# Fitting a nanobody to ribosomal protein uL24

How can a binder grip a surface where nonpolar patches and exposed backbone lie among charges of both signs? Covering such a surface displaces water, and polar groups that lose their water need new partners. That is the problem posed by this site on large ribosomal subunit protein uL24 from Myxococcota.

The target sequence, which may be one domain of the protein: MMGQRLKKDDMVVVIAGRDKGAQGRVLKVMKDRERVLVEGINVVRRHTSPTPQNPEGGIIEKELPVHVSNVMIWDDSAETRTRVRYETDDEGQKTRVTVKGGKSLD

The starting nanobody (VHH): QVQLQESGGGLVQAGGSLRLSCAASGTSVSENSSGWYRQAPGKEREFVATITPGGSTNYADSVKGRFTISRDNAKNTVYLQMNSLKPEDTAVYYCAVLDLERDFKMYWGQGTQVTVSS

Every structure and binding outcome here comes from computation, not from experiment. Residues are numbered sequentially along each chain, without an antibody numbering scheme. Substitutions are always in the binder, and each candidate is made from the running best and compared with it.

In the starting model, binder S33 in the first binding loop, CDR1, hydrogen-bonds to the backbone of target G21. CDR2 meets target D19 and A22, while CDR3 reaches from target K20 across V13 and I15 to W74 and E79. Binder framework residues R45 and W108 also contact target E79.

## CDR2 and the neighbouring CDR3 leucines

Binder T52 rests against target A22, and binder S56 hydrogen-bonds to target D19. What does T52→I/S56→R do?

Result: Predicted binding is stronger, and this candidate becomes the running best. I52 packs against both D19 and A22 of the target, while R56 forms a salt bridge with D19. Extra nonpolar surface and a complementary charge plausibly help, though their contributions cannot be separated here.

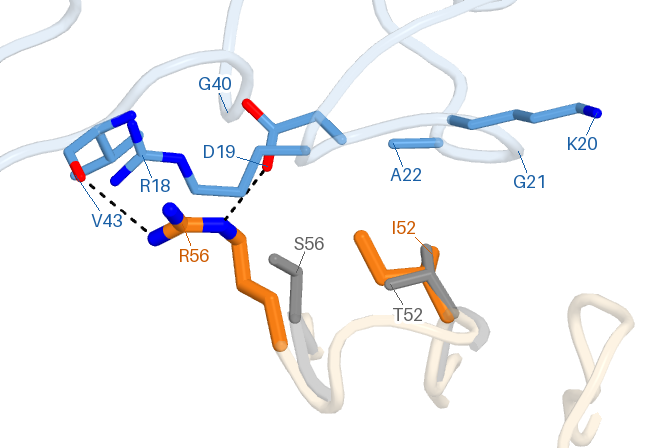
T52→I/S56→R near target D19 and A22, with old side chains in gray, new ones in orange and target residues in blue. These views use one predicted model apiece and draw its polar contacts as dashes; the description keeps to bonds found in a majority of the models.

Binder R56 now pairs with target D19, and binder L100 lies against target K20 and G21. How does R56→S/L100→S fare?

Result: Predicted binding is far weaker, and the model finds no reliable placement for the binder. Serine offers neither arginine's charge nor leucine's nonpolar bulk, so either loss could be responsible.

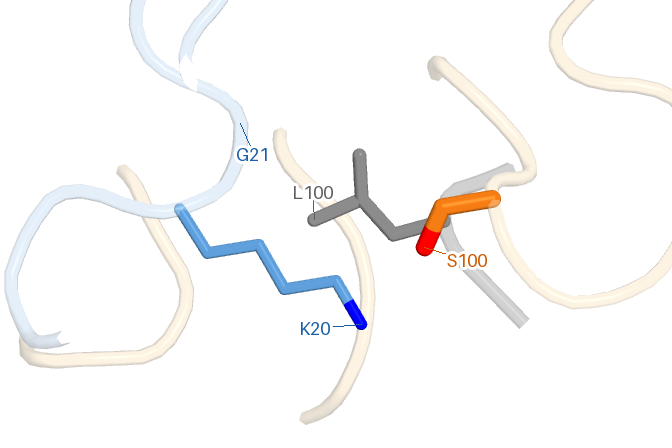
L100→S beside target K20 and G21, overlaid on the earlier design's pose.

Binder L98 sits against target W74. What follows from L98→D?

Result: This substitution alone makes predicted binding much weaker, leaving no dependable model of the complex. Aspartate probably removes hydrophobic contact with the tryptophan ring while placing a charge where it is poorly hydrated.

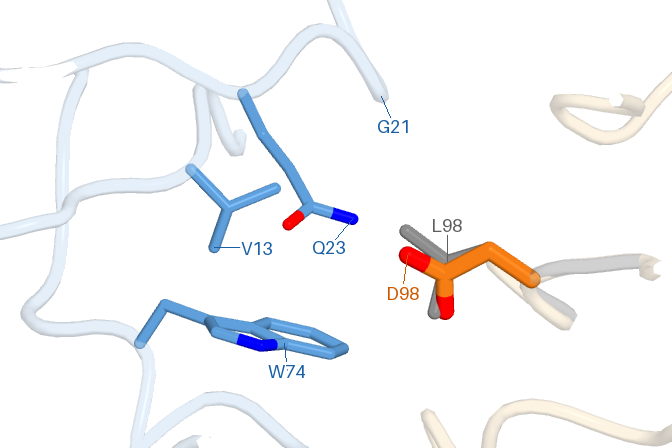
L98→D near target V13, Q23 and W74, overlaid on the earlier pose.

Binder I52 contacts target D19 and A22, binder G54 has no steady partner, and binder R56 pairs with D19. What is the effect of I52→Y/G54→S/R56→Q?

Result: Predicted binding is far weaker. Y52 lies against target G21 and A22, while S54 and Q56 only graze target R18 and D19, respectively. The salt bridge is gone, as is the hydrogen bond from binder S33 to target G21. Lost charge and crowding by tyrosine are both plausible causes.

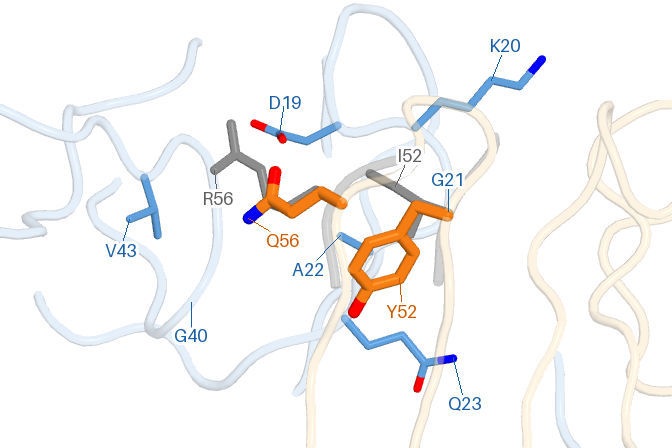
I52→Y/R56→Q among target D19, G21 and A22.

Binder P53 only brushes target K20. How does P53→E compare?

Result: It gives much weaker predicted binding. E53 still hardly reaches the lysine and forms no salt bridge. Binder L98 gains contact with target G21, but binder S33 loses its hydrogen bond there, and binder M106 stops packing against target E79. Proline may matter because its rigid ring holds the loop in a useful shape.

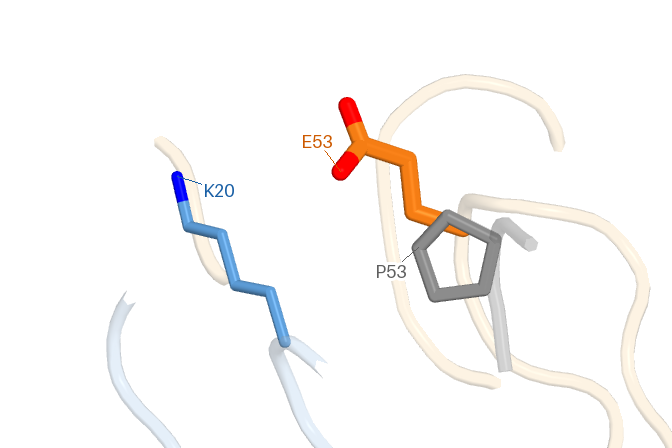
P53→E beside target K20.

## The loops around target K20 and G21

Binder S33 bonds to the target G21 backbone, binder R56 pairs with target D19, and binder K105 skims target E79 and T80. What happens with S33→H/R56→N/K105→R?

Result: Predicted binding becomes far weaker, and the binder's position is uncertain. Histidine may be too large for serine's place, and asparagine cannot form a salt bridge. The part played by R105 is unknown.

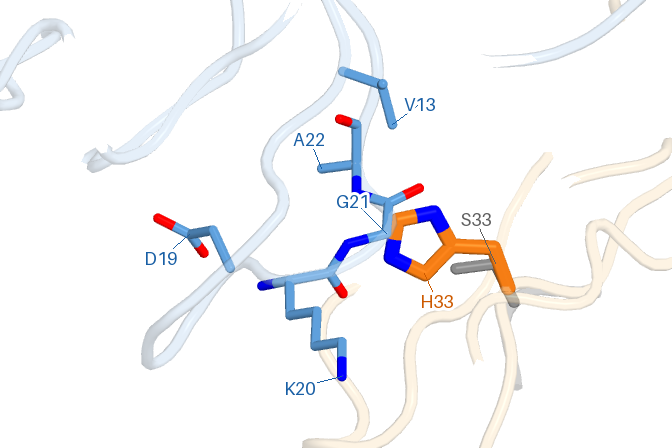
S33→H near target K20, G21 and A22, overlaid on the earlier pose.

Binder I52 touches target D19 and A22. Binder F104 nestles among target V13, I15, K20 and R81, with a backbone hydrogen bond to T80. Binder M106 lies against target W74 and E79, bonding backbone to backbone with the latter. What does I52→K/F104→Y/M106→N do?

Result: No convincing complex emerges, and predicted binding is much weaker. Each substitution adds polarity where a nonpolar side chain packs, which may make these positions harder to bury.

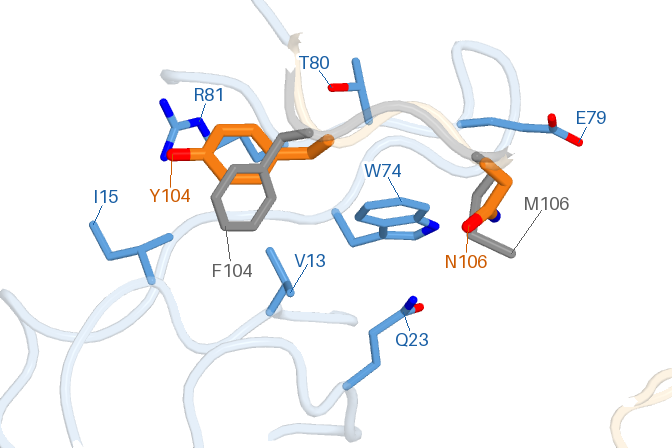
F104→Y/M106→N near target V13, I15, W74 and E79, overlaid on the earlier pose.

Binder S33 hydrogen-bonds to target G21, and binder L100 covers target K20 and G21. How does S33→Y/L100→E turn out?

Result: Predicted binding is far weaker, with no settled arrangement of the two proteins. Glutamate could in principle pair with the lysine, but tyrosine's bulk or the loss of leucine may outweigh any attraction.

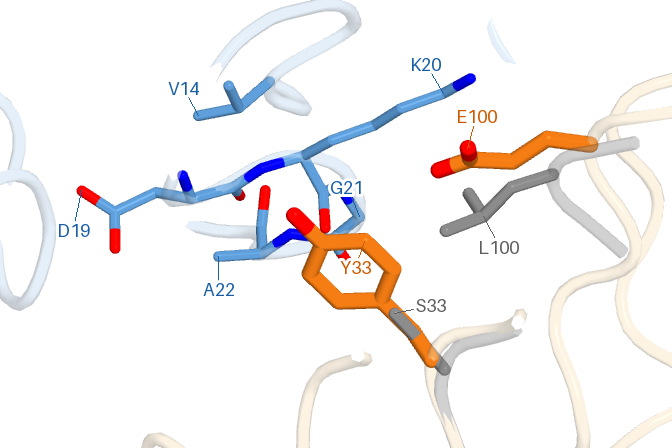
S33→Y/L100→E near target K20, G21 and A22, overlaid on the earlier pose.

Binder R56 pairs with target D19, binder L100 meets target K20 and G21, and binder R102 has no lasting contact. What comes of R56→S/L100→P/R102→S?

Result: Much weaker binding is predicted, and the binder cannot be placed with confidence. The candidate gives up the charge facing D19, and proline may also distort CDR3.

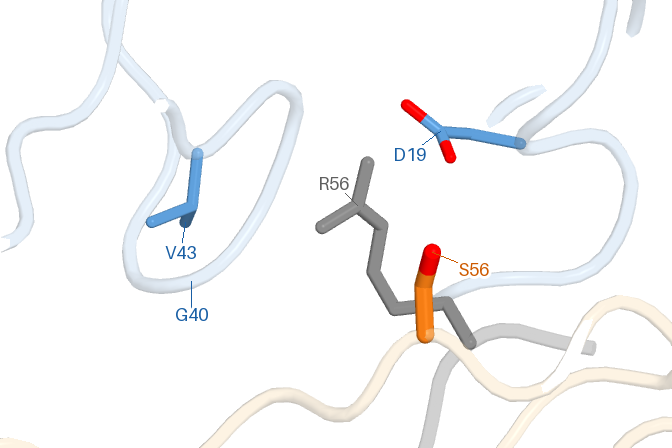
R56→S with target D19, G40 and V43.

Binder L100 packs against target K20 and G21. What does L100→F do on its own?

Result: Predicted binding is far weaker, and no trustworthy contacts can be read from the model. Both residues are hydrophobic, so shape seems to matter: a broad, rigid ring may not fit where branched leucine does.

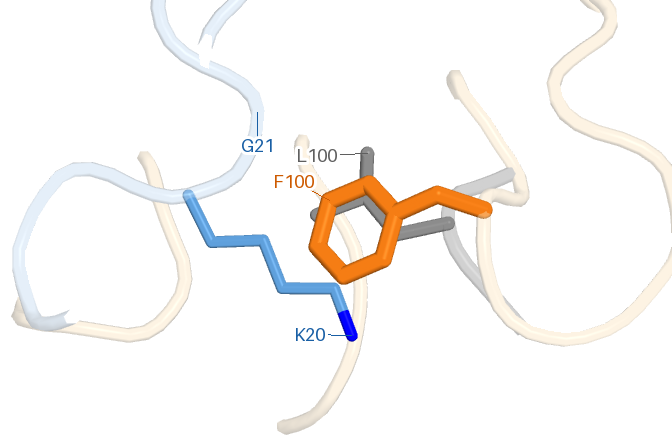
L100→F beside target K20 and G21.

With binder S33 bonded to target G21 and binder R56 paired with target D19, how does S33→F/R56→V fare?

Result: The candidate has much weaker predicted binding and no well-defined docking. Neither new side chain can make the polar interaction it replaces, and phenylalanine may also crowd the target backbone.

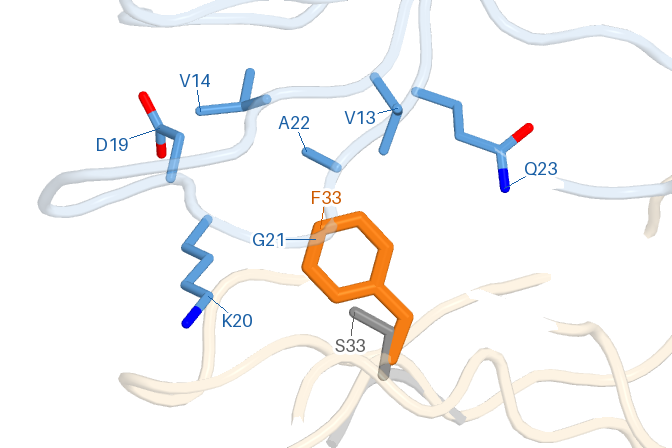
S33→F near target V13, G21 and A22, overlaid on the earlier pose.

Binder I52 rests on target D19 and A22. What is the effect of I52→V?

Result: Predicted binding is essentially unchanged, and the running best keeps I52. V52 retains contact with target A22 but loses D19. Meanwhile, binder R56 comes near the like charge of target R18, and binder L98 gains contact with target G21. A smaller branched, nonpolar side chain appears sufficient here.

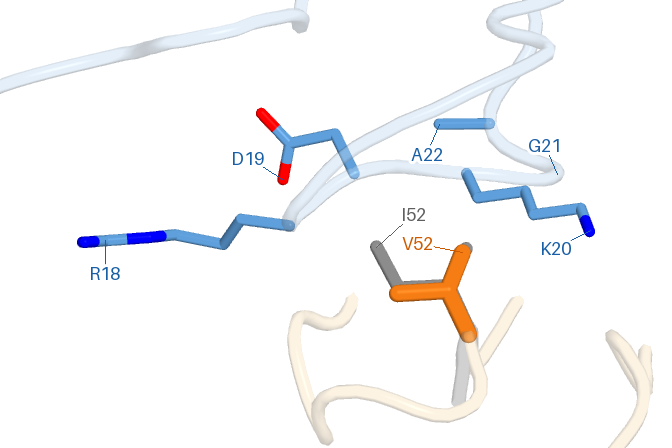
I52→V with target R18, D19, G21 and A22.

Binder S33 hydrogen-bonds to the backbone of target G21. What follows from S33→D?

Result: Predicted binding is far weaker, and the model leaves the binding geometry unresolved. Serine's hydroxyl can donate a hydrogen bond, whereas aspartate's charged side chain cannot, and burying that charge against backbone is probably costly.

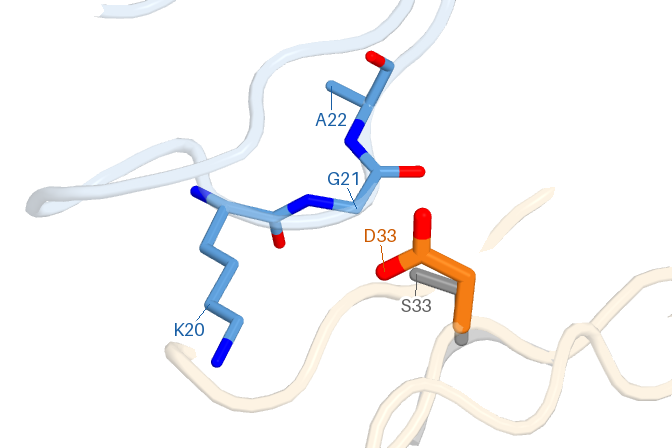
S33→D near target K20, G21 and A22, overlaid on the earlier pose.

Binder G54 makes no regular contact, binder F104 packs among target V13, I15, K20 and R81, and binder K105 lightly touches target E79 and T80. How does G54→A/F104→L/K105→Y compare?

Result: Predicted binding is much weaker, without a credible bound arrangement. Leucine may fill the phenylalanine site poorly, although the other substitutions could also disturb their loops.

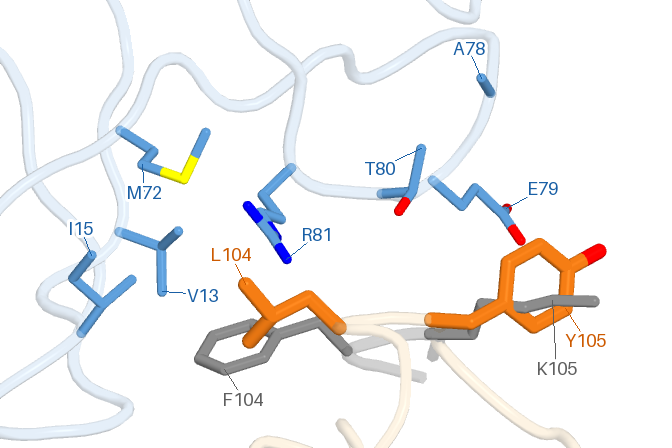
F104→L/K105→Y with target V13, I15, E79, T80 and R81.

Binder S33 bonds to target G21, binder P53 grazes target K20, and binder L100 lies against both target residues. What does S33→K/P53→R/L100→G do?

Result: Far weaker binding is predicted, and the binder has no clear resting place. Long positive side chains near target K20 may cause crowding or repulsion, while glycine removes leucine's packing surface altogether.

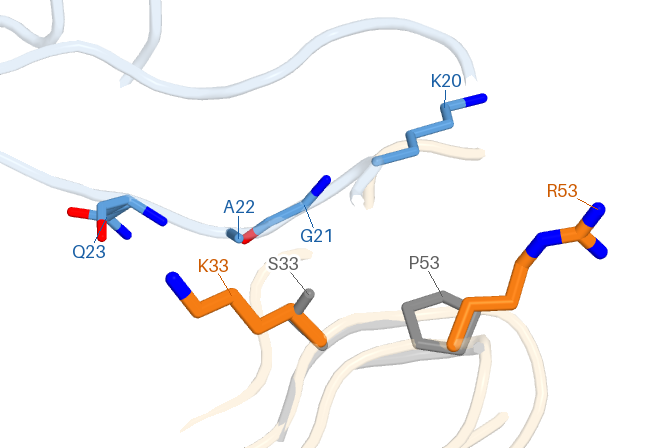
S33→K/P53→R near target K20, G21 and A22, overlaid on the earlier pose.

## CDR3 and the target surface from W74 to R81

Binder M106 packs against target W74 and E79 and shares a backbone-to-backbone hydrogen bond with E79. What happens with M106→R?

Result: Predicted binding is stronger, and R106 joins the running best. It keeps methionine's contacts and adds salt bridges to target D76 and E79, plus a hydrogen bond to target Q23, although binder F104 loses contact with target K20. Arginine likely suits this spot because its hydrocarbon stem can pack while its charged tip reaches the acids.

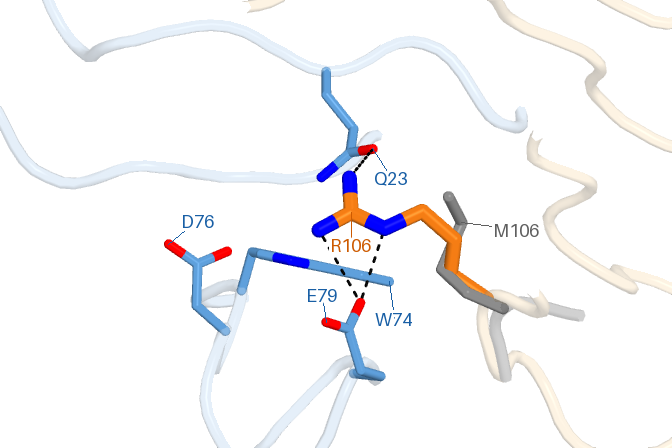
M106→R with target Q23, W74, D76 and E79.

Binder R56 pairs with target D19, and binder R106 engages target Q23, W74, D76 and E79. How does R56→L/R106→I fare?

Result: This pair makes predicted binding far weaker. L56 only skims target D19, A22 and G40. I106 still packs against target W74 and E79, but without the salt bridges or hydrogen bonds. Elsewhere, binder I52 gains contact with target G21, and binder L100 and F104 gain interactions with target K20. These apparently cannot make up for the lost polar contacts.

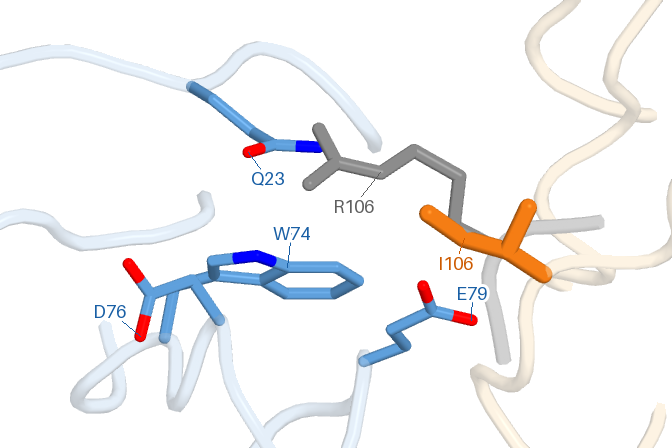
R106→I with target Q23, W74, D76 and E79.

Binder L98 now touches target G21 and W74, while binder N58 and E101 have no steady target partners. What comes of N58→S/L98→I/E101→S?

Result: Stronger binding is predicted, and all three substitutions enter the running best. I98 packs against target Q23 and W74, and neither serine makes a lasting contact. Binder D103, itself unchanged, gains salt bridges to target R81 and K100, and makes a backbone hydrogen bond to target T80 as binder F104 loses its own. A shift in CDR3 may explain the gain, but no single substitution can be credited.

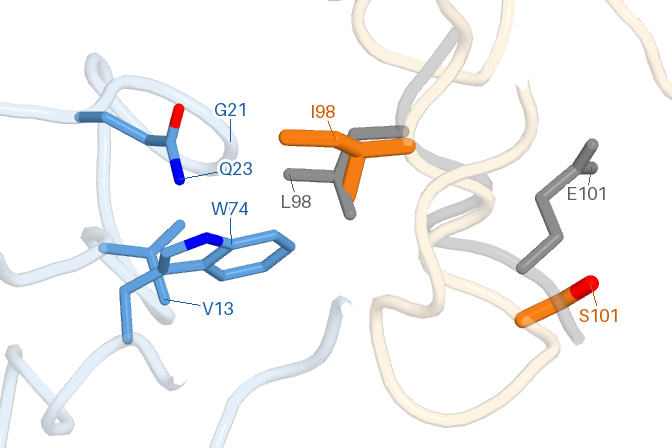
L98→I/E101→S with target V13, G21, Q23 and W74.

Binder R56 pairs with target D19 and now also bonds to the target G40 backbone. Binder F104 contacts target V13, I15, K20 and R81, and binder R106 holds target W74, D76 and E79. What does R56→G/F104→V/R106→F do?

Result: Predicted binding is much weaker, and the complex cannot be modelled reliably. Removing both arginines while shrinking the side chain at 104 probably weakens charge pairing and packing together.

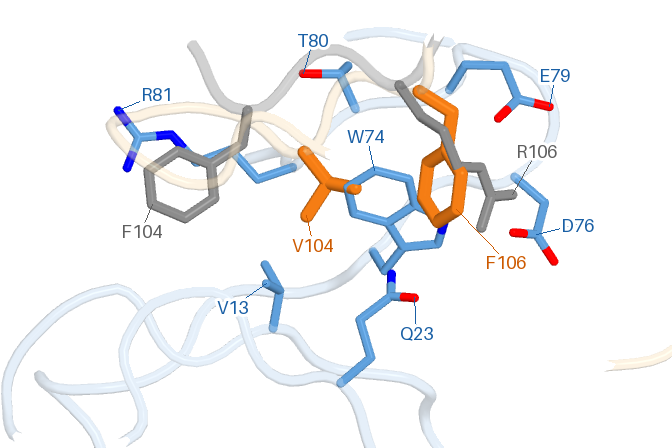
F104→V/R106→F near target V13, W74, D76 and E79, overlaid on the earlier pose.

## The whole interface

The best design overall carries T52→I/S56→R/N58→S/L98→I/E101→S/M106→R. Its predicted binding is far stronger than that of the starting nanobody, and its interface is modelled with confidence.

Its sequence: QVQLQESGGGLVQAGGSLRLSCAASGTSVSENSSGWYRQAPGKEREFVATIIPGGRTSYADSVKGRFTISRDNAKNTVYLQMNSLKPEDTAVYYCAVIDLSRDFKRYWGQGTQVTVSS

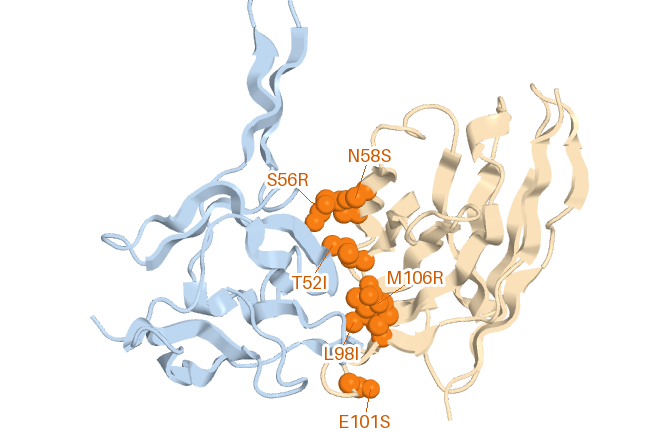
The final complex, with the target in pale blue, the binder in pale orange and side chains that differ from the start as orange spheres.

The predictions favor closely fitted nonpolar contacts flanked by matched charges. Arginine at binder position 106 serves both roles, lying against target W74 while pairing with D76 and E79. Arginine also appears to suit binder position 56, facing target D19, though it is only ever changed alongside other residues. Binder D103 complements target R81 and K100, and binder W108 packs against and hydrogen-bonds to target E79.

For packing, the models favor isoleucine or valine at binder position 52 against target A22, and isoleucine or leucine at 98 against target W74. They also favor keeping binder L100 over target K20 and G21, and binder F104 on target V13 and I15, although F104 is never tested alone. Small, hydrogen-bonding S33 suits the target backbone at G21, and binder P53 seems worth keeping despite its slight contact.

The clearest things to avoid, according to these predictions, are acidic side chains at binder positions 33, 53 and 98, and phenylalanine at 100. Candidates with several substitutions also argue, less directly, against bulky residues at 33, smaller or more polar ones at 104, and giving up the positive charges at 56 and 106.